Interviewer: We begin with a 74-residue minibinder against the putative catalytic core domain of a MazG NTP pyrophosphohydrolase.

The target sequence is: MKTQIGHQEAITKIANAHTEEEQLRQMEEEAVECALAIIKMRRHGNNSLTRKDLVTELADCLIMIEQLVWRFGYKDEVSIEMVNKINRELSRTNQSNFYITDVII

The starting binder is: SESREEALDRINPGLDDDDKEIAVELLEILAGSVPSESAIEILEAVIESFDEDDDDDKGLKKALEAAIDYLASQ

Structure prediction before any mutation:
């Protein structure tokens, strides 16, 4: 019998199954695999094959990022930094009449 | 001086051109980001994730193995 759980609880369970070092190494691998999928798409075009590869790697990266944010307790620090960087980029792109005050991660 | 592309050709002259160029782009990213020893470990892990039955993965694996040899020679 399978039990349904929430997103964050699932992330916590997955992260707890590994050591910090294993998760850091996995993040390194996922980042490189994501870069590889992007290089393939740039060289071969955006098509069903390269789209599938990139979607897979983006998902792997996001899941791994969520695990690291939880493991280190960085949620608030990362959220603040995201707000600052997004607002800075809005200003740099001449859209400074828009701003955000929070992100959901 | 020898470019990364020339080095990969020297290490494995039989590389597919597209696979070689992909490996060169990945080396450019890694060289700016981490020490060579770490890049080798990462590339080895990436290769282990390849599907051994996928012909496209076979060619790219050879190019990444050449990239690992290049990094080890630095």
């Amino acid at each position: 019998m399978k039990t349904q759980i929430g997103h964050q609880e699932a992330i916590t369970k997955i992260a707890n199954a590994h050591t910090e070092e294993e998760q850091l190494r996995q993040m390194e691998e996922e980042a490189v695999e994501c870069a590889l999928a992007i290089i393939k798409m740039r060289r071969h075009g955006n098509n069903s094959l390269t789209r599938k590869d990139l979607v897979t790697e983006l998902a792997d990266c996001l899941i791994m990022i969520e695990q690291l944010v939880w493991r280190f307790g960085y949620k608030d620090e990362v959220s603040i930094e995201m707000v600052n960087k997004i607002n800075r980029e809005l200003s740099r792109t001449n859209q400074s009449n828009f701003y955000i005050t929070d992100v959901i991660i | 001086s020898e470019s990364r592309e020339e080095a990969l050709d020297r290490i494995n002259p039989g590389l597919d051109d597209d696979d070689k160029e992909i490996a060169v782009e990945l080396l450019e990213i890694l060289a700016g980001s981490v020490p060579s020893e770490s890049a080798i470990e990462i590339l080895e892990a990436v290769i282990e994730s390849f599907d051994e039955d996928d012909d496209d993965d076979k060619g790219l694996k050879k190019a990444l193995e050449a990239a690992i040899d290049y990094l080890a020679s630095q």

How does it sit?

Designer: It lies along a helical stretch of the target. On binder helix 2, D18, E21 and E25 form salt bridges with target R43, and E25 also reaches R42. Binder I22, L26, I42, V46, F50 and L60 together cover a greasy strip made of target V32, L36 and I39. On helix 3, binder E41 pairs with target R25. Every structure and binding effect we discuss is computed, with no experiment behind it.

Interviewer: In the first step, is L30Y deleterious to binding?

Designer: Yes, it is predicted to be deleterious. Binder L30, on helix 2, only grazes target V32. Tyrosine gives no reliable pose, so I can only suggest that its ring is too bulky there. The starting design remains the parent sequence, the best so far, on which each step builds.

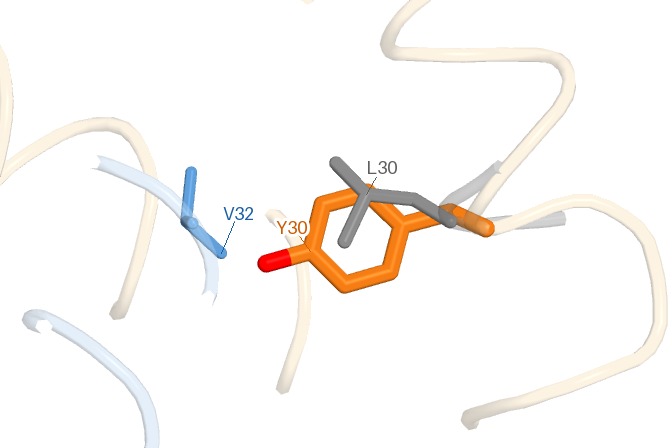
L30Y beside target V32, with the old side chain gray, the new one orange and target residues blue. These views use one predicted model apiece and draw its polar contacts as dashes; only those that persist from model to model count as bonds in the text.

Interviewer: Give me a call on E21P/L30W: keep, cut, or indifferent?

Designer: Cut; predicted binding worsens sharply. Binder E21 packs against target R43 and pairs with its charge. Proline removes that acid and tends to disrupt helices, while tryptophan puts another large ring at position 30. With no dependable pose, either replacement could be responsible.

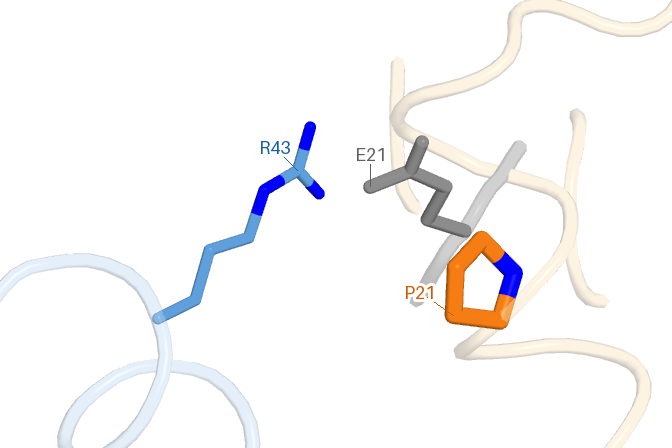
E21P near target R43.

Interviewer: Does E21V/L26I bind more tightly or more loosely than the parent sequence?

Designer: More loosely, by prediction, so it is dropped. Valine cannot make the salt bridge to target R43, and isoleucine reshapes binder L26, which rests on target V32 and I39. Both branch close to the backbone, which helices tend to dislike. The pose is uncertain, and their effects cannot be separated.

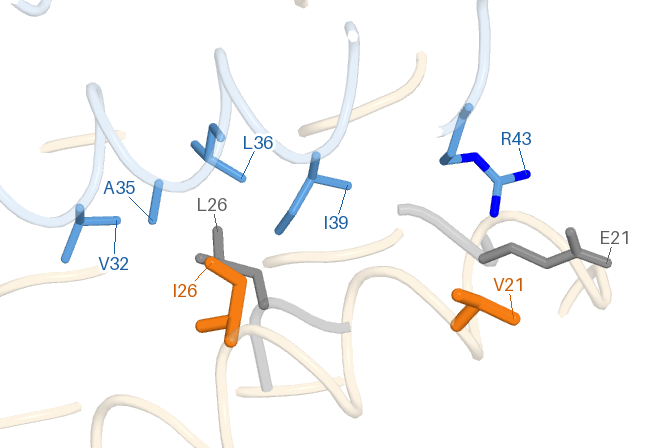
E21V/L26I with target V32, A35, L36, I39 and R43.

Interviewer: Does E25H cost us anything?

Designer: Yes, it costs predicted binding, and glutamate stays. Binder E25 lies against target I39 while bridging to both R42 and R43. Histidine yields no trustworthy pose, but a mostly neutral ring is presumably a poor partner for two arginines.

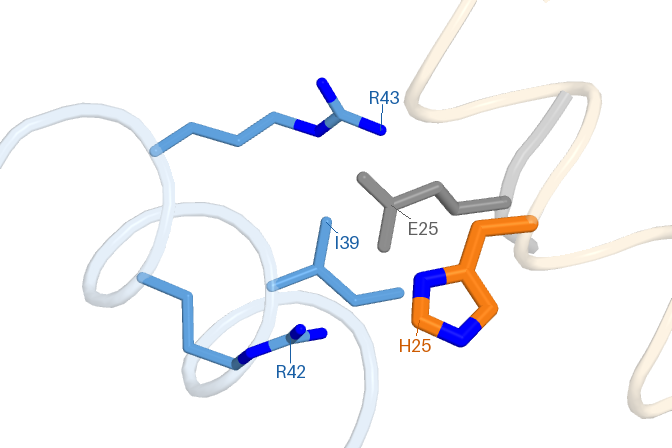
E25H with target I39, R42 and R43.

Interviewer: What happens to affinity when S38R is introduced?

Designer: Predicted affinity rises, and this becomes the parent sequence. Binder S38, on helix 3, has no stable contact. Arginine forms salt bridges with target E28 and E29, packs on R25 and hydrogen-bonds to its backbone. Those gains seem to outweigh having two positive charges close together. Binder I42 shifts from target E28 to E29, while binder V46 and S49 lose their contacts with target E33.

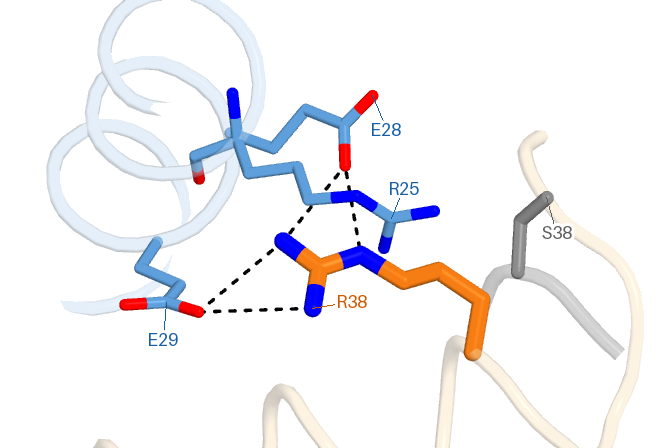
S38R with target R25, E28 and E29.

Interviewer: What does E25S do to binding?

Designer: It greatly weakens modelled binding, so we discard it. Serine loses the salt bridges to target R42 and R43 and hardly reaches I39. Binder L26 also leaves target I39, and binder I42 leaves E29. Both the charge and the length of glutamate appear to matter.

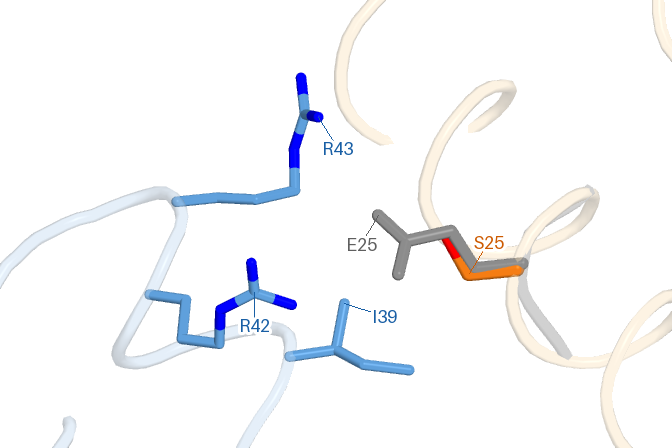
E25S with target I39, R42 and R43.

Interviewer: Is V34F deleterious?

Designer: No, it is predicted to be advantageous, and we carry it forward. Binder V34 sits in a loop without a lasting target contact, whereas phenylalanine reaches target E28, plausibly lying against the carbon part of that side chain. Binder L26 and L30 also settle onto target V32, although L26 gives up I39 and binder I42 gives up E29.

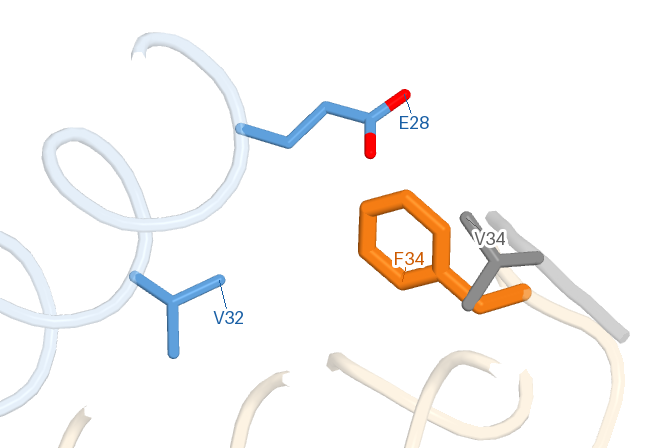
V34F with target E28 and V32.

Interviewer: Keep, cut, or indifferent on E25D?

Designer: Cut; computed binding is far worse. Aspartate retains the salt bridge to target R43 but loses R42 and the packing on I39. Binder E21 stops packing on R43, and binder L26 slides from target V32 to L36. The charge is unchanged, so I infer that the missing methylene supplies necessary reach.

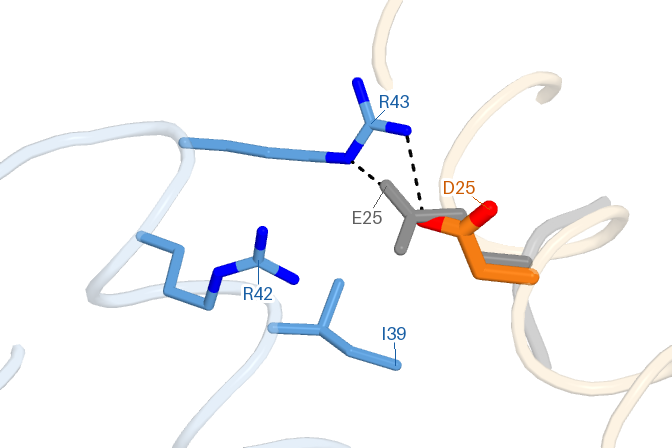
E25D with target I39, R42 and R43.

Interviewer: Does L64F bind more tightly or more loosely than the parent sequence?

Designer: Neither; it is predicted to bind about as well, and the parent sequence stands. Binder L64, on helix 4, makes no consistent contact. Phenylalanine reaches target L36, but binder F50 loses its hold on that same residue, so one contact may simply substitute for another.

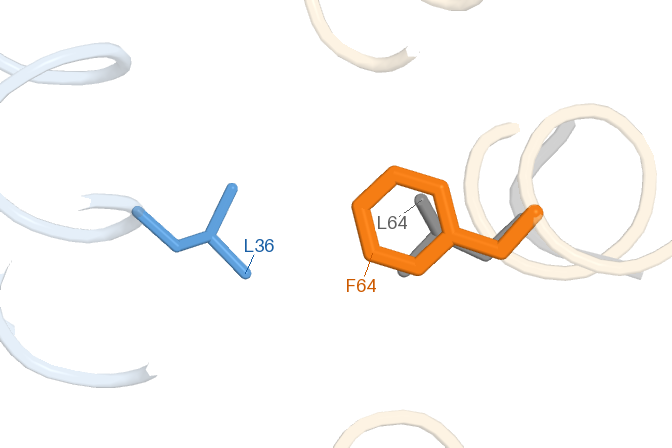
L64F beside target L36.

Interviewer: Is there any cost to E25Y?

Designer: Yes, a large predicted loss, so we leave it out. No convincing pose emerges. Tyrosine has length but no negative charge to offer target R42 and R43, and its ring probably fits differently against I39.

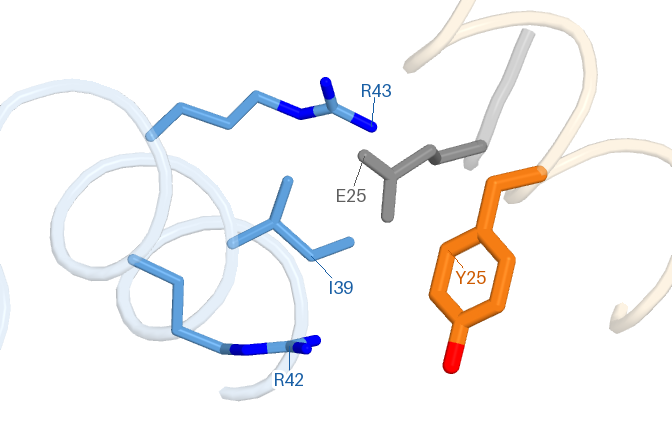
E25Y with target I39, R42 and R43.

Interviewer: What happens to affinity with F50L?

Designer: Computed affinity rises, and L50 joins the parent sequence. Binder F50 packs on target L36 from a loop, while leucine merely brushes it. However, binder L26 trades target V32 for L36 and I39, and binder S49 now packs on target E33. The smaller side chain may let its neighbours seat better.

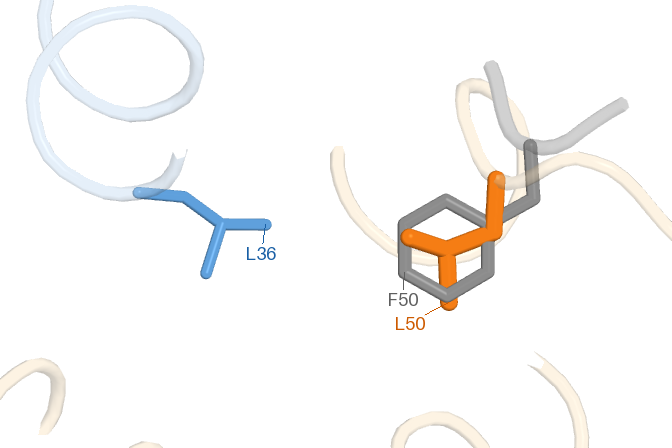
F50L beside target L36.

Interviewer: What does R38Y do?

Designer: It weakens predicted binding severely, and arginine stays. Tyrosine cannot reproduce the salt bridges from binder R38 to target E28 and E29. That is a likely cause, though the variant has no reliable pose to confirm it.

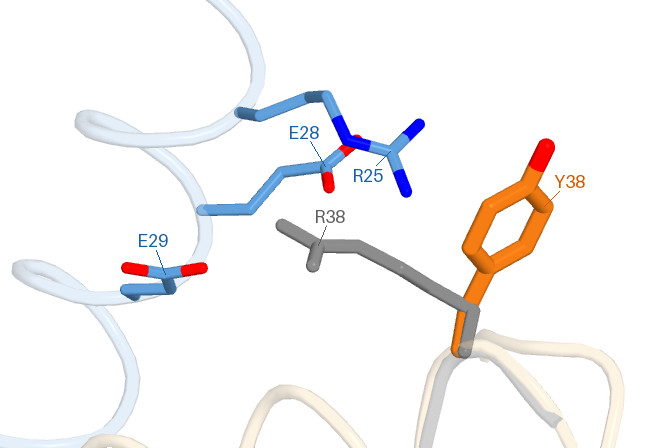
R38Y, laid onto the earlier design's pose, with target R25, E28 and E29.

Interviewer: Is L30V/L64F deleterious?

Designer: No, the pair is predicted to be advantageous, and both enter the parent sequence. Binder V30 packs on target V32, which leucine only skims, and binder F64 packs on target L36. Binder L26 regains V32, while binder L60 loosens from L36. L64F alone is neutral in the earlier step, but there position 50 is still phenylalanine, so we cannot credit either replacement individually.

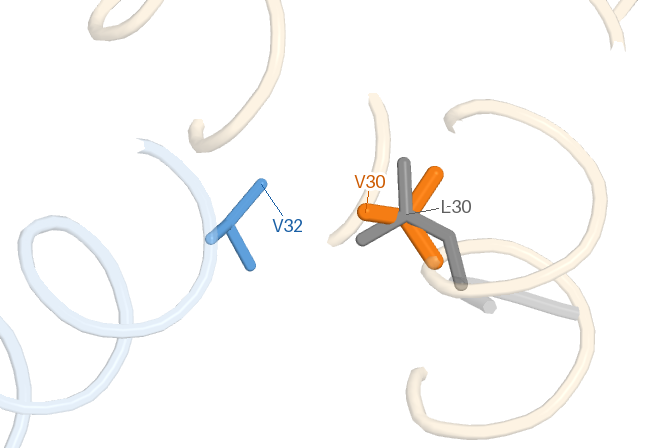
L30V beside target V32.

Interviewer: What is your call on R38D?

Designer: Cut; modelled binding worsens greatly. Aspartate loses the salt bridges to target E28 and E29 and scarcely contacts R25. It also brings a negative charge toward an acidic patch, which probably adds repulsion. Further off, binder S49 loses target E33, and binder D57 loses a salt bridge with target K40.

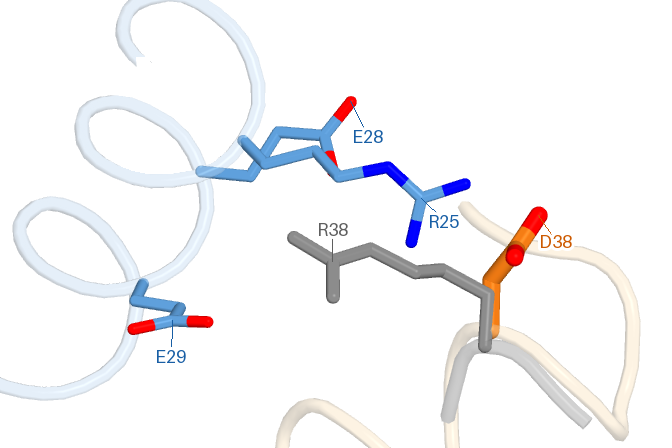
R38D with target R25, E28 and E29.

Interviewer: Is I42V/L60A tighter or looser than the parent sequence?

Designer: Much looser in the prediction, so neither is kept. Binder I42 rests on target V32, and binder L60 lightly touches target L36 and K40. Both replacements remove nonpolar bulk, which could loosen the interface or the binder's own core. The pose is too uncertain to say which.

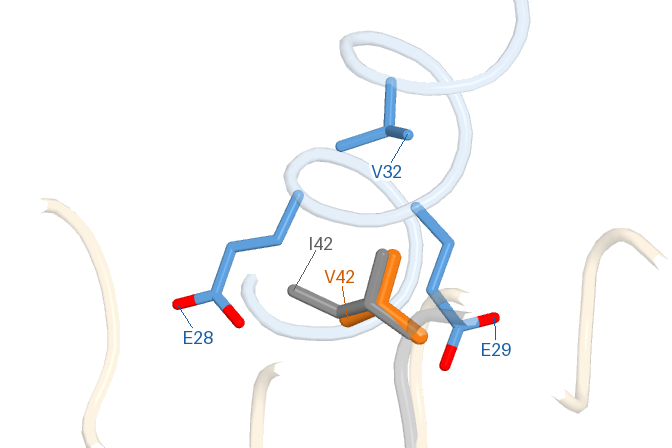
I42V with target E28, E29 and V32.

Interviewer: Does E21A/R38L cost us binding?

Designer: Yes, a great deal by prediction, and we drop it. Alanine removes the binder's acid at 21, which pairs with target R43, and leucine removes the base that pairs with target E28 and E29. No credible pose remains. Losing charge pairs at both ends is a reasonable explanation, but their shares are unknown.

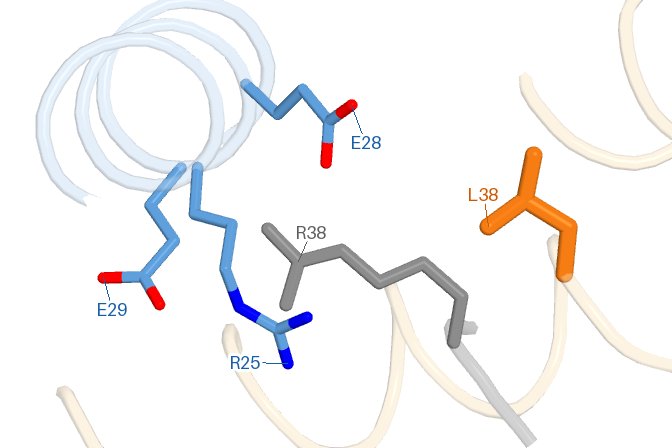
R38L with target R25, E28 and E29.

Interviewer: What happens to affinity under E41V/I42E?

Designer: Predicted affinity falls steeply, and the parent sequence is unchanged. Binder E41 pairs with target R25, and binder I42 covers target V32. The replacements put a nonpolar group by the arginine and an acid by the valine, near target E28 and E29. Either mismatch could matter, and there is no firm pose to inspect.

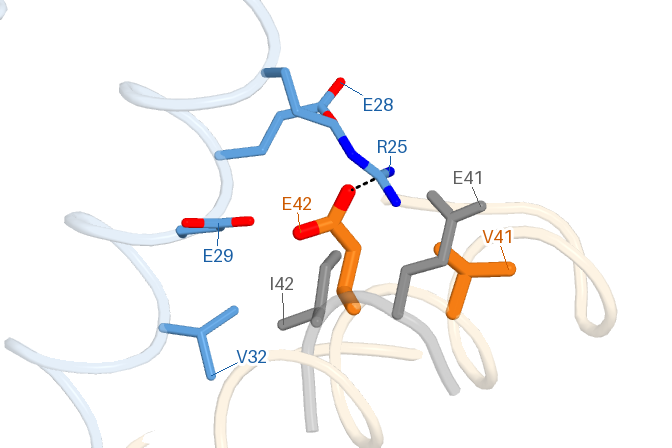
E41V/I42E with target R25, E28, E29 and V32.

Interviewer: What does F64Y do to binding?

Designer: It weakens computed binding greatly, so phenylalanine stays. Binder F64 packs on target L36, but tyrosine only just reaches it. Binder D57 moves near the like-charged target D53, and binder D18 loses its hydrogen bond and packing with target H44. The added hydroxyl may be unwelcome in a nonpolar spot and shift the binder.

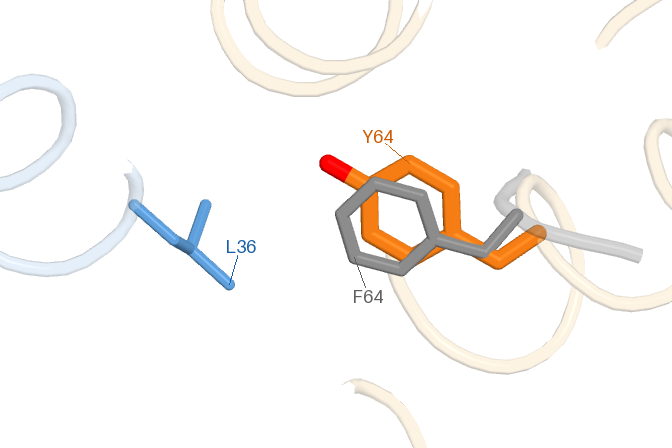
F64Y beside target L36.

Interviewer: Which design is best overall?

Designer: The one carrying L30V/V34F/S38R/F50L/L64F. It is predicted to bind far better than the start, with a confidently modelled interface.

Its sequence is: SESREEALDRINPGLDDDDKEIAVELLEIVAGSFPSERAIEILEAVIESLDEDDDDDKGLKKAFEAAIDYLASQ

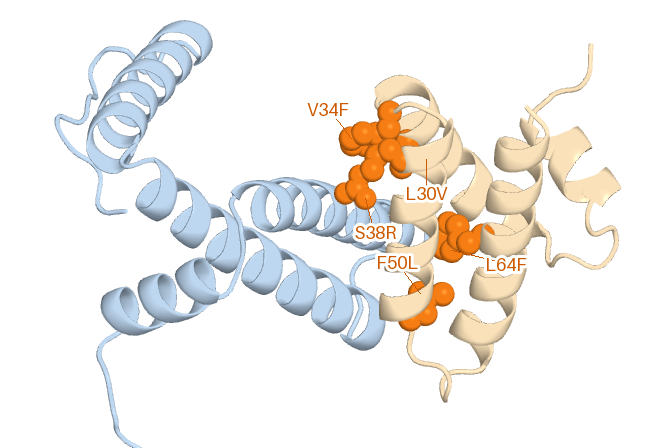
The final complex, with the target pale blue, the binder pale orange and side chains that differ from the start as orange spheres.

Interviewer: What does this target want from a binder?

Designer: The predictions favor a nonpolar middle with matched charges at both ends. Target R42 and R43 call for acids at binder positions 18, 21 and 25, with glutamate preferred at 25 over histidine, serine, aspartate or tyrosine. At the other end, target E28 and E29 favor arginine at binder 38, while binder F34 packs on E28 and binder E41 pairs with target R25.

Between them, binder I22, L26, V30, I42 and F64 cover target V32, A35, L36 and I39. Fit seems to matter more than size, since leucine does better than phenylalanine at 50. The predictions argue against tyrosine at 30 or 64, against tyrosine or an acid at 38, and against shortening or neutralizing E25. Shrinking or charging I42 also looks risky, though that evidence comes only from paired replacements.